A surface that mixes exposed leucines with charged and amide side chains poses a double problem: a binder has to cover the hydrocarbon while leaving the neighboring polar groups access to water or to a hydrogen-bond partner. The site considered here, on the archaeal large ribosomal subunit protein eL18, is such a surface, built mostly from helices with a stretch of strand alongside.

The target sequence is: MTRRNDKSNPRLAELIRLLKQTSRENEVEIWSDIASRLEKSRKNYAEVNVSKINRYAQEGETLIVPGKVLGSGVVEAGVTVAALSFSDAAVSKITEAKGQCISIEQLLSQNPKGSRTRILR

The starting binder is an antibody Fv: VH: EVQLVQSGAEVKKPGSSVKVSCKASGYTFIYALIHWVRQAPGQGLEWIGEIFAGFSFAKYNQKFKDRATLTVDKSTSTAYMELSSLRSEDTAVYYCARNGPNNGPLVFDVWGQGTLVTVSS VL: DIQMTQSPSSVSASVGDRVTITCKASQSIYKYRAWYQQKPGKSPKLLIYKAGQLGSGVPSRFSDSGSGTDFTLTISSLQPEDFATYFCQQYLVIPPTFGGGTKVEIK

A model of the two together, with the target as the first chain:
Amino acid sequence: MTRRNDKSNPRLAELIRLLKQTSRENEVEIWSDIASRLEKSRKNYAEVNVSKINRYAQEGETLIVPGKVLGSGVVEAGVTVAALSFSDAAVSKITEAKGQCISIEQLLSQNPKGSRTRILR
Amino acid sequence: EVQLVQSGAEVKKPGSSVKVSCKASGYTFIYALIHWVRQAPGQGLEWIGEIFAGFSFAKYNQKFKDRATLTVDKSTSTAYMELSSLRSEDTAVYYCARNGPNNGPLVFDVWGQGTLVTVSS
Amino acid sequence: DIQMTQSPSSVSASVGDRVTITCKASQSIYKYRAWYQQKPGKSPKLLIYKAGQLGSGVPSRFSDSGSGTDFTLTISSLQPEDFATYFCQQYLVIPPTFGGGTKVEIK
């Protein structure tokens, strides 16, 4: 069941809490860094175009965007990108390059130790 | 090794409810994203919903939103699907499944053995 | 919801035959498609996802080809263990939806 209230997104608050917990339990700073960025006002969230993803992509890495992925530019690298949201154009371009678009929750589910994972903002 | 073990077959009368369990093992449950899918006899597959076990956050297929409830019990690493106001059309095998690493969202690489629910007078 | 239409509903074939199963999506799903194998009395098993990536332990005789609206599962040389029902799936949008299935029978 999905819940929302006028003050904050309860799901986002729970994600922040879990990120901090995962950081402590696995002794990995990346999750606490993401949590800190998501605690800030939404206007300060990252907005990253696929061209920047292409520029910074490395084989076998997952890129985490603490915010939204946008579709300007070209991406040819087949990389996994985790974010809060993706534009339709970003999804199309990343998947055409044989990459993946996943949620931060799904990344935590798949890789709580944060192996080969890097923040892009 | 990831395993999903479901509760046994059930026979129910129209208008009643059923609660199917799915015990997960072989991975950390608070990061689990558990899906529920059903298959009527001789028919295809139909997605019911998903739940993120870490904060009991569920999303539903609109078809089932008013009758289905997904929950978790973290202490037993068990997910539950409850379906209310049962009709004969709800006779099906109910599966839990997980979304595997690097498969993309909504792709199911591990399935429970299935639970037959029969709704008859 | 995106409709997935699968054909044929069944096929009879001999060991060694090339078998093709076709799936049609009501709108383009790009590469957001998967195939599952289901043997009688068993749960589905993931065969292919992302328009061509093989699931764990899946032999290379299984392949996917086609477009975002019309695509095909091919079994290049049918083996006795390939007797099963096969389902396509789209995962571009929620809810994910499945084809009606194709039963492959070994003669």

Residues are numbered sequentially along each chain, not by an antibody scheme. All structures and outcomes below come from computation, and only experiments could confirm them.

In the starting model, heavy-chain Y31, F52, F55 and F57 lie against the helical face that carries target R11, E14, L15, L18 and T22, with target E105 nearby. The third heavy-chain loop, CDR-H3, meets target I102, Q106 and Q110. Each design is made from, and compared with, the best one so far, called the reference.

The first design carries heavy-chain N102G and outperforms the starting antibody in silico. This CDR-H3 position hydrogen-bonds to target Q110 through its backbone, so the bond survives removal of the side chain. Nearby, heavy-chain N99 loses its hydrogen bond to target Q106. The contacts do not explain the gain, though glycine may let the loop bend with less strain. The replacement is kept.

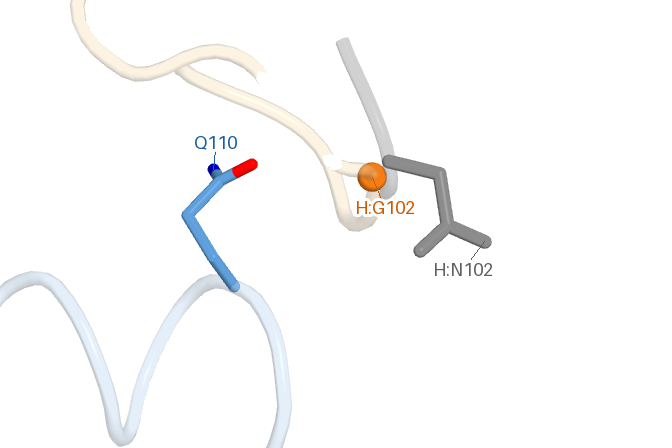
Heavy-chain N102G beside target Q110, with the old side chain in gray, the new residue in orange and the target in blue. Only one of the repeated predictions is pictured each time, with dashes for its possible hydrogen bonds; the text goes by what most predictions agree on, which may be fewer bonds.

Pairing heavy-chain Y31I with L33V, both in CDR-H1, gives a design that underperforms the reference by a wide margin. Heavy-chain Y31 rests on target L18 and T22, hydrogen-bonds to T22 and E25, and reaches S109 through its backbone, while heavy-chain L33 touches target Q106. With the two shorter side chains, the antibody cannot be placed reliably on the target. Losing the tyrosine's ring and hydroxyl is a plausible cause, but the two replacements cannot be judged separately. Neither is kept.

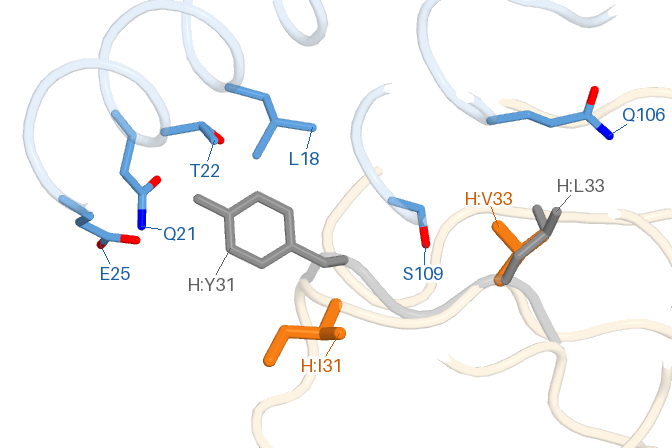
Heavy-chain Y31I and L33V with target L18, Q21, T22, E25, Q106 and S109.

With heavy-chain N103L, the design outperforms the reference in silico. The asparagine only grazes target Q110, whereas the leucine forms a backbone hydrogen bond to it, and heavy-chain L33 gains contact with target S109. Since the new bond comes from the main chain, leucine probably helps by altering how CDR-H3 sits. This design becomes the reference.

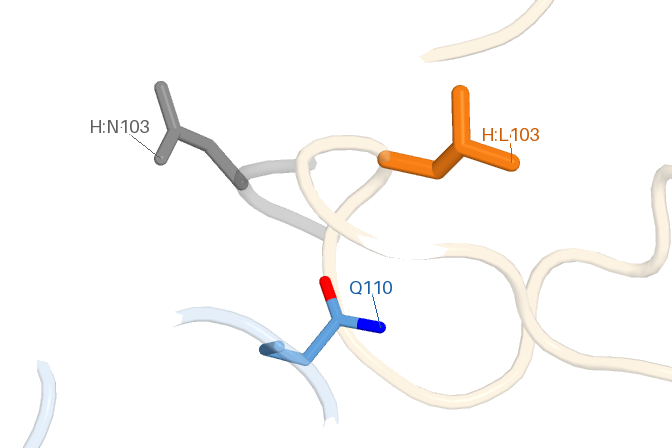
Heavy-chain N103L next to target Q110.

Heavy-chain F55D, in CDR-H2, underperforms severely. The phenylalanine lies across target L15 and L18 and against R11, E14 and E105, while the aspartate design yields no dependable model of the complex. A carboxylate here would face two leucines and two glutamates, so desolvation and charge repulsion likely outweigh any attraction to the arginine. The reference stands.

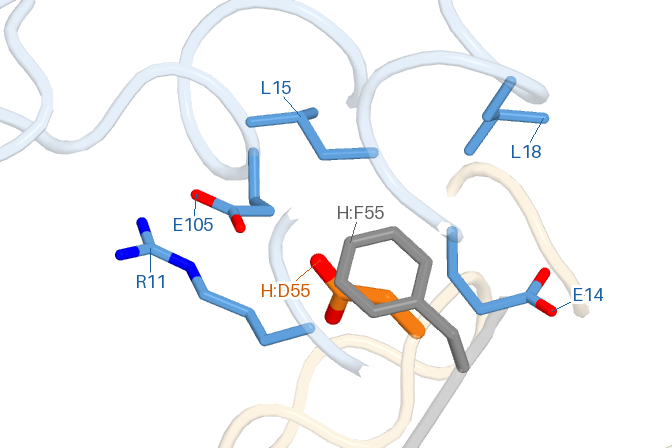
Heavy-chain F55D among target R11, E14, L15, L18 and E105.

A design with heavy-chain F57Y performs about as well as the reference. Either ring at this CDR-H2 position lies against target R11 and E105, and the added hydroxyl finds no hydrogen-bond partner on the target. Unchanged contacts fit the unchanged outcome, and this design is set aside.

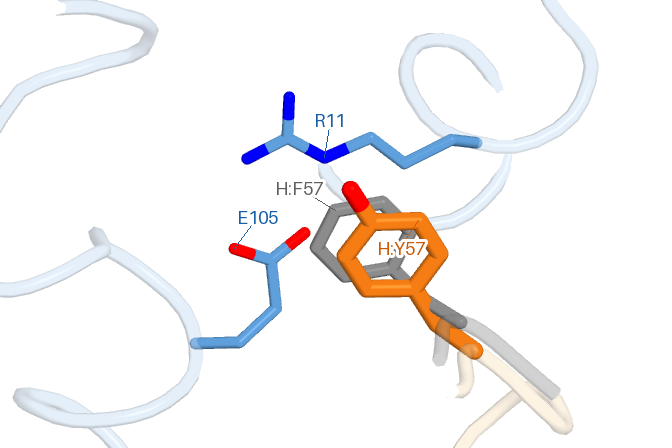
Heavy-chain F57Y with target R11 and E105.

The replacement heavy-chain P105R underperforms by a large margin in silico. The proline sits against Q100 and I102 on the target's strand, and with arginine no trustworthy binding arrangement emerges. Proline offers a compact nonpolar surface and restricts the backbone, so a long, flexible cation may disturb both the local fit and the shape of CDR-H3. Proline stays.

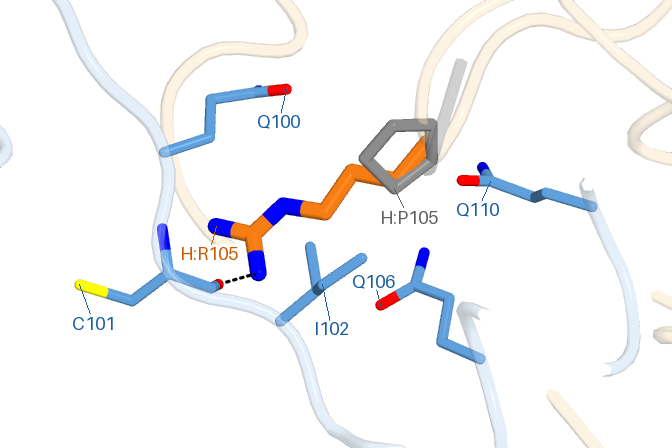
Heavy-chain P105R near target Q100, C101, I102, Q106 and Q110.

Heavy-chain F55T greatly outperforms the reference in silico. Threonine retains the ring's contacts with target R11, E14, L15 and E105, gives up L18, and adds a hydrogen bond to E105. Its surroundings adjust too: heavy-chain I30 now covers target L18, and heavy-chain K74, a framework residue, forms a salt bridge with target E14, although heavy-chain L33 leaves target S109. A reasonable inference is that a small side chain bearing both a methyl and a hydroxyl suits this mixed patch and lets its neighbors approach. The replacement joins N102G and N103L in the reference.

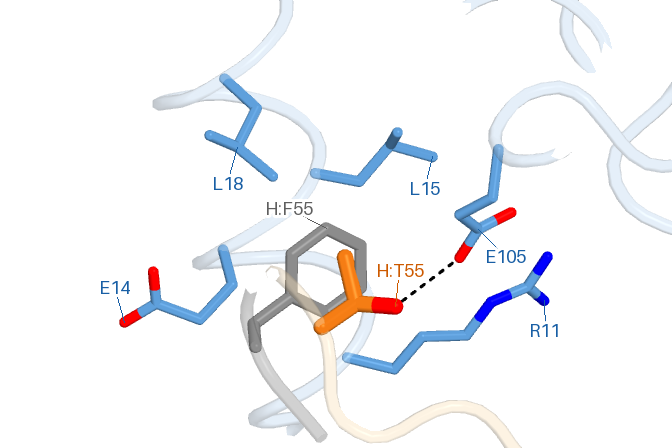
Heavy-chain F55T among target R11, E14, L15, L18 and E105.

Light-chain Q53I leaves the design level with the reference. Neither glutamine nor isoleucine at this CDR-L2 position makes a lasting contact with the target, which is probably why a sharp change in polarity matters so little. It is not carried forward.

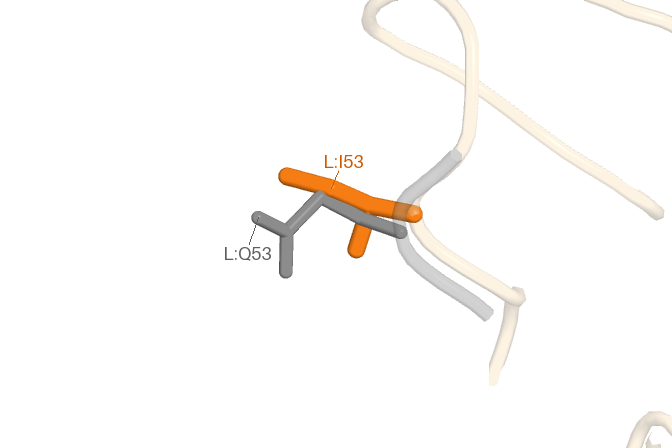
Light-chain Q53I, with no target residue near enough to be drawn.

The design carrying heavy-chain F57A strongly underperforms. Alanine cannot reach target R11 and E105 as the ring does, and the salt bridge from heavy-chain K74 to target E14 also disappears. Charged side chains have hydrocarbon stems that an aromatic ring can lean on, and that packing appears valuable here. The reference keeps its ring.

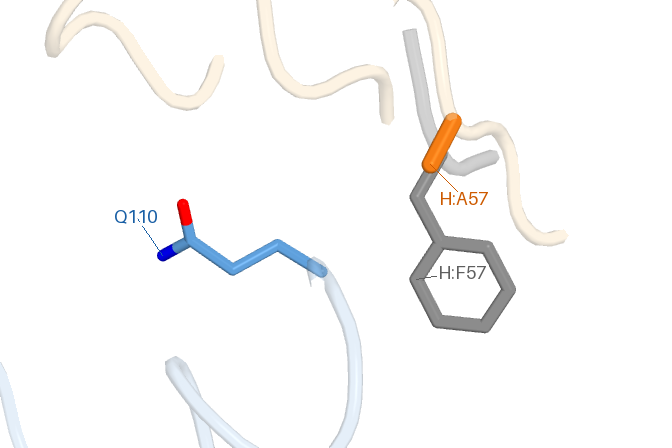
Heavy-chain F57A, with target Q110 in view.

With heavy-chain T55L, the design underperforms markedly in silico. Leucine touches target E14, L15 and E105 and reaches L18, but it loses R11 and cannot hydrogen-bond to E105. The salt bridge between heavy-chain K74 and target E14 is lost as well. Extra hydrophobic contact seems a poor trade for these polar interactions, and threonine remains.

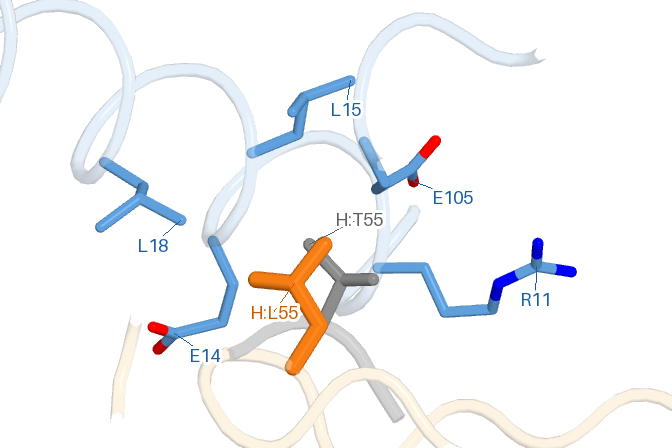
Heavy-chain T55L among target R11, E14, L15, L18 and E105.

Heavy-chain F52D, in the same loop, underperforms the reference heavily. The phenylalanine spans target L18 and E105, and once it becomes aspartate the antibody's position is uncertain. The likely chemistry resembles that of heavy-chain F55D: a leucine loses its cover, and a negative charge arrives beside a glutamate. The replacement is dropped.

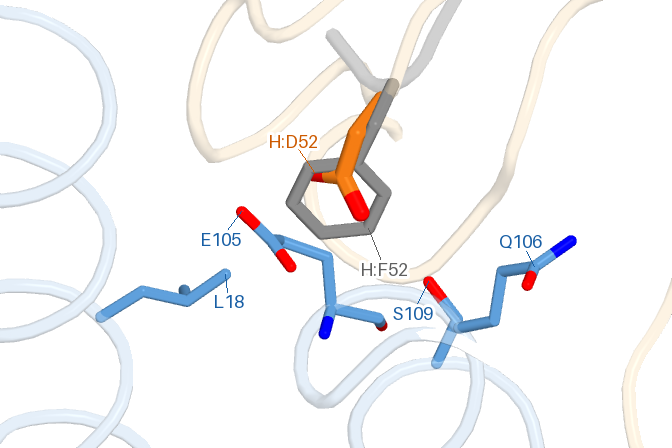
Heavy-chain F52D with target L18, E105, Q106 and S109.

Combining heavy-chain F57Y and N99A produces a design that outperforms the reference in silico. The tyrosine preserves the packing against target R11 and E105, while the alanine gives up the asparagine's hydrogen bond to target Q110 and only brushes that residue. Heavy-chain P105 shifts from target Q100 and I102 onto Q110, and heavy-chain Y31 loses its backbone bond to target S109. These contacts offer no clear reason for the gain. F57Y alone is neutral in an earlier background, but N99A is not tested alone, so the credit belongs to the pair. Both enter the reference.

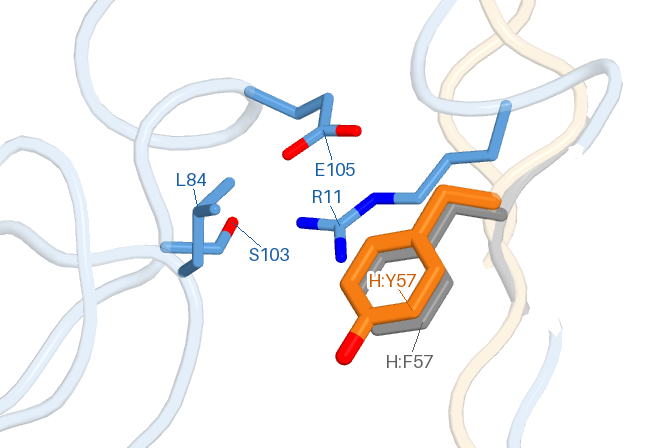
Heavy-chain F57Y with target R11, L84, S103 and E105.

Light-chain L92T, in CDR-L3, roughly matches the reference. Both side chains rest against target T95. Elsewhere, heavy-chain Y31 regains its backbone bond to target S109, while hydrogen bonds from light-chain Y30 to the backbone of target E96 and from the light-chain Y91 backbone to target Q100 are lost. The position seems to tolerate either residue, and leucine is retained.

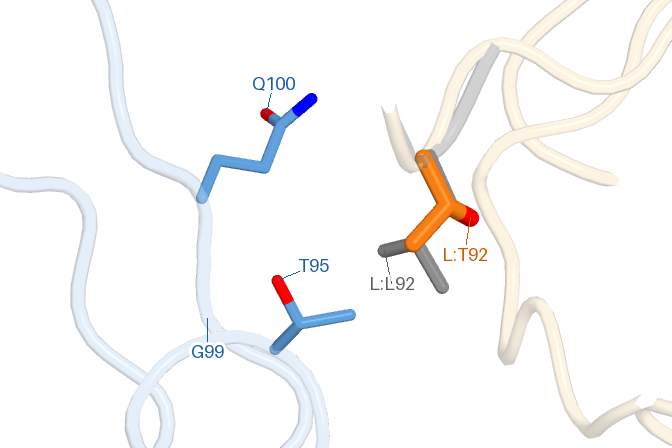
Light-chain L92T beside target T95, G99 and Q100.

A design with both heavy-chain T55I and L106F underperforms in silico. Isoleucine keeps the contacts with target E14, L15 and E105 and adds L18, but lacks the hydroxyl that bonds to E105. In CDR-H3, the new phenylalanine skims target Q106, where leucine has no steady contact. Heavy-chain I30 leaves target L18 and heavy-chain K74 loses its salt bridge, though heavy-chain Y31 recovers its backbone bond to target S109. This comparison cannot divide the cost between the replacements, and neither is adopted.

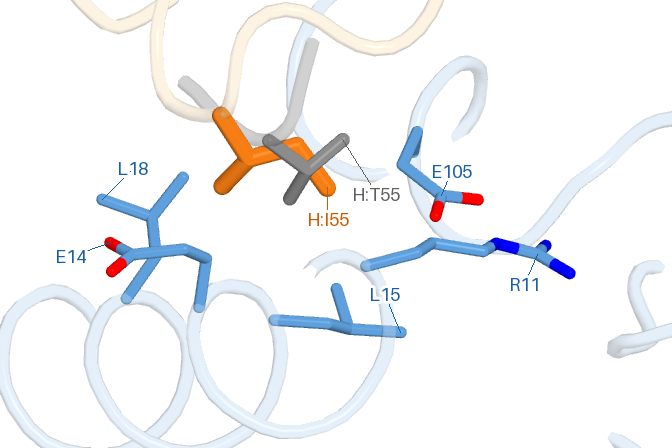
Heavy-chain T55I among target R11, E14, L15, L18 and E105.

Heavy-chain T55H underperforms the reference by a wide margin. Histidine reproduces threonine's contacts with target E14, L15 and E105, including the hydrogen bond to E105. Heavy-chain Y57, however, loses contact with that glutamate, while heavy-chain Y31 regains its backbone bond to target S109. Such modest changes hardly explain so large a drop. The hydrogen bond is evidently not sufficient, and the imidazole may be too bulky or too costly to desolvate here. The reference is unchanged.

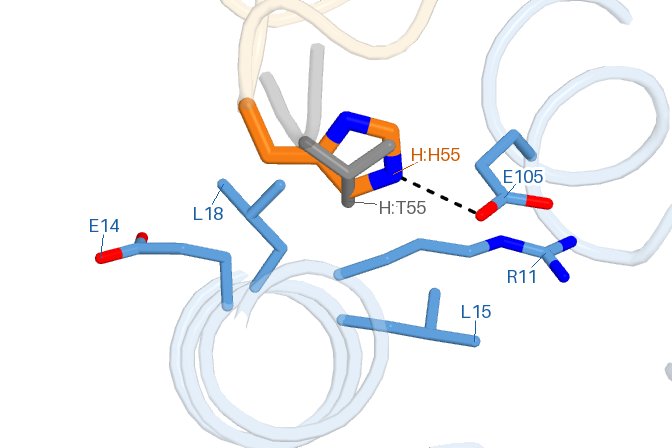
Heavy-chain T55H among target R11, E14, L15, L18 and E105.

Made alone, heavy-chain T55I underperforms in silico. Isoleucine again exchanges the hydrogen bond to target E105 for contact with L18, and heavy-chain I30 again loses that leucine. Heavy-chain K74 gives up its salt bridge to target E14, though it also escapes the like charge of target R17. This replacement is therefore enough to cause a loss without L106F, and it is discarded. Isoleucine costs less than leucine or histidine, perhaps because it shares threonine's branching at the beta carbon.

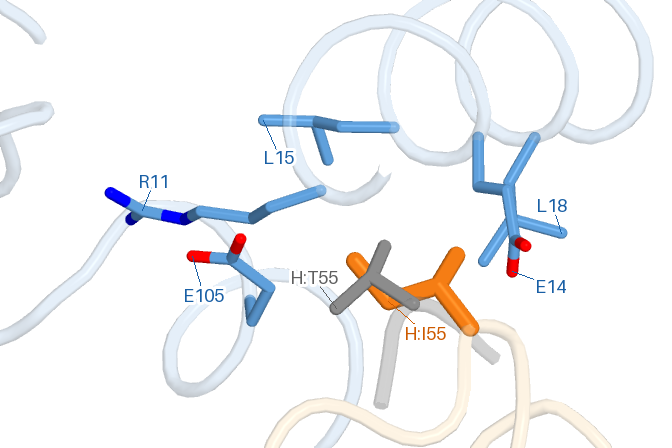
Heavy-chain T55I as a single replacement, with target R11, E14, L15, L18 and E105.

The best design overall carries heavy-chain F55T, F57Y, N99A, N102G and N103L. It far outperforms the starting antibody in silico, and its interface is predicted with confidence.

Its sequence is: VH: EVQLVQSGAEVKKPGSSVKVSCKASGYTFIYALIHWVRQAPGQGLEWIGEIFAGTSYAKYNQKFKDRATLTVDKSTSTAYMELSSLRSEDTAVYYCARAGPGLGPLVFDVWGQGTLVTVSS VL: DIQMTQSPSSVSASVGDRVTITCKASQSIYKYRAWYQQKPGKSPKLLIYKAGQLGSGVPSRFSDSGSGTDFTLTISSLQPEDFATYFCQQYLVIPPTFGGGTKVEIK

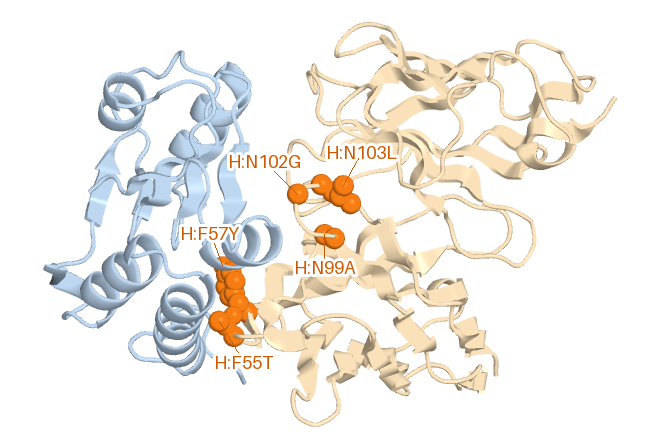
The whole final complex, with the target in pale blue, the binder in pale orange and the side chains that differ from the start as orange spheres.

Against the target's helical face, the predictions favor aromatic rings around one small polar residue. Heavy-chain Y31 covers target L18 and T22 and bonds to T22 and E25, heavy-chain F52 spans target L18, E105 and S109, and phenylalanine or tyrosine at heavy-chain 57 leans on target R11 and E105. At heavy-chain 55, threonine is the best residue tried, apparently because it combines compact shape with a hydroxyl for target E105. It is accompanied by heavy-chain I30 on target L18 and heavy-chain K74 paired with target E14.

Around target Q110, the favored CDR-H3 works largely through its backbone, with glycine at heavy-chain 102, leucine at 103 and proline at 105, plus alanine at 99 in company with Y57. Light-chain Y30, Y32 and Y91 add hydrogen bonds to target E96, K98 and Q100, while light-chain 53 and 92 tolerate the replacements tried. For predicted binding, the things to avoid in the heavy chain are aspartate at 52 or 55, larger side chains in place of T55, removal of the ring at 57, arginine at 105, and shortening Y31 and L33 together.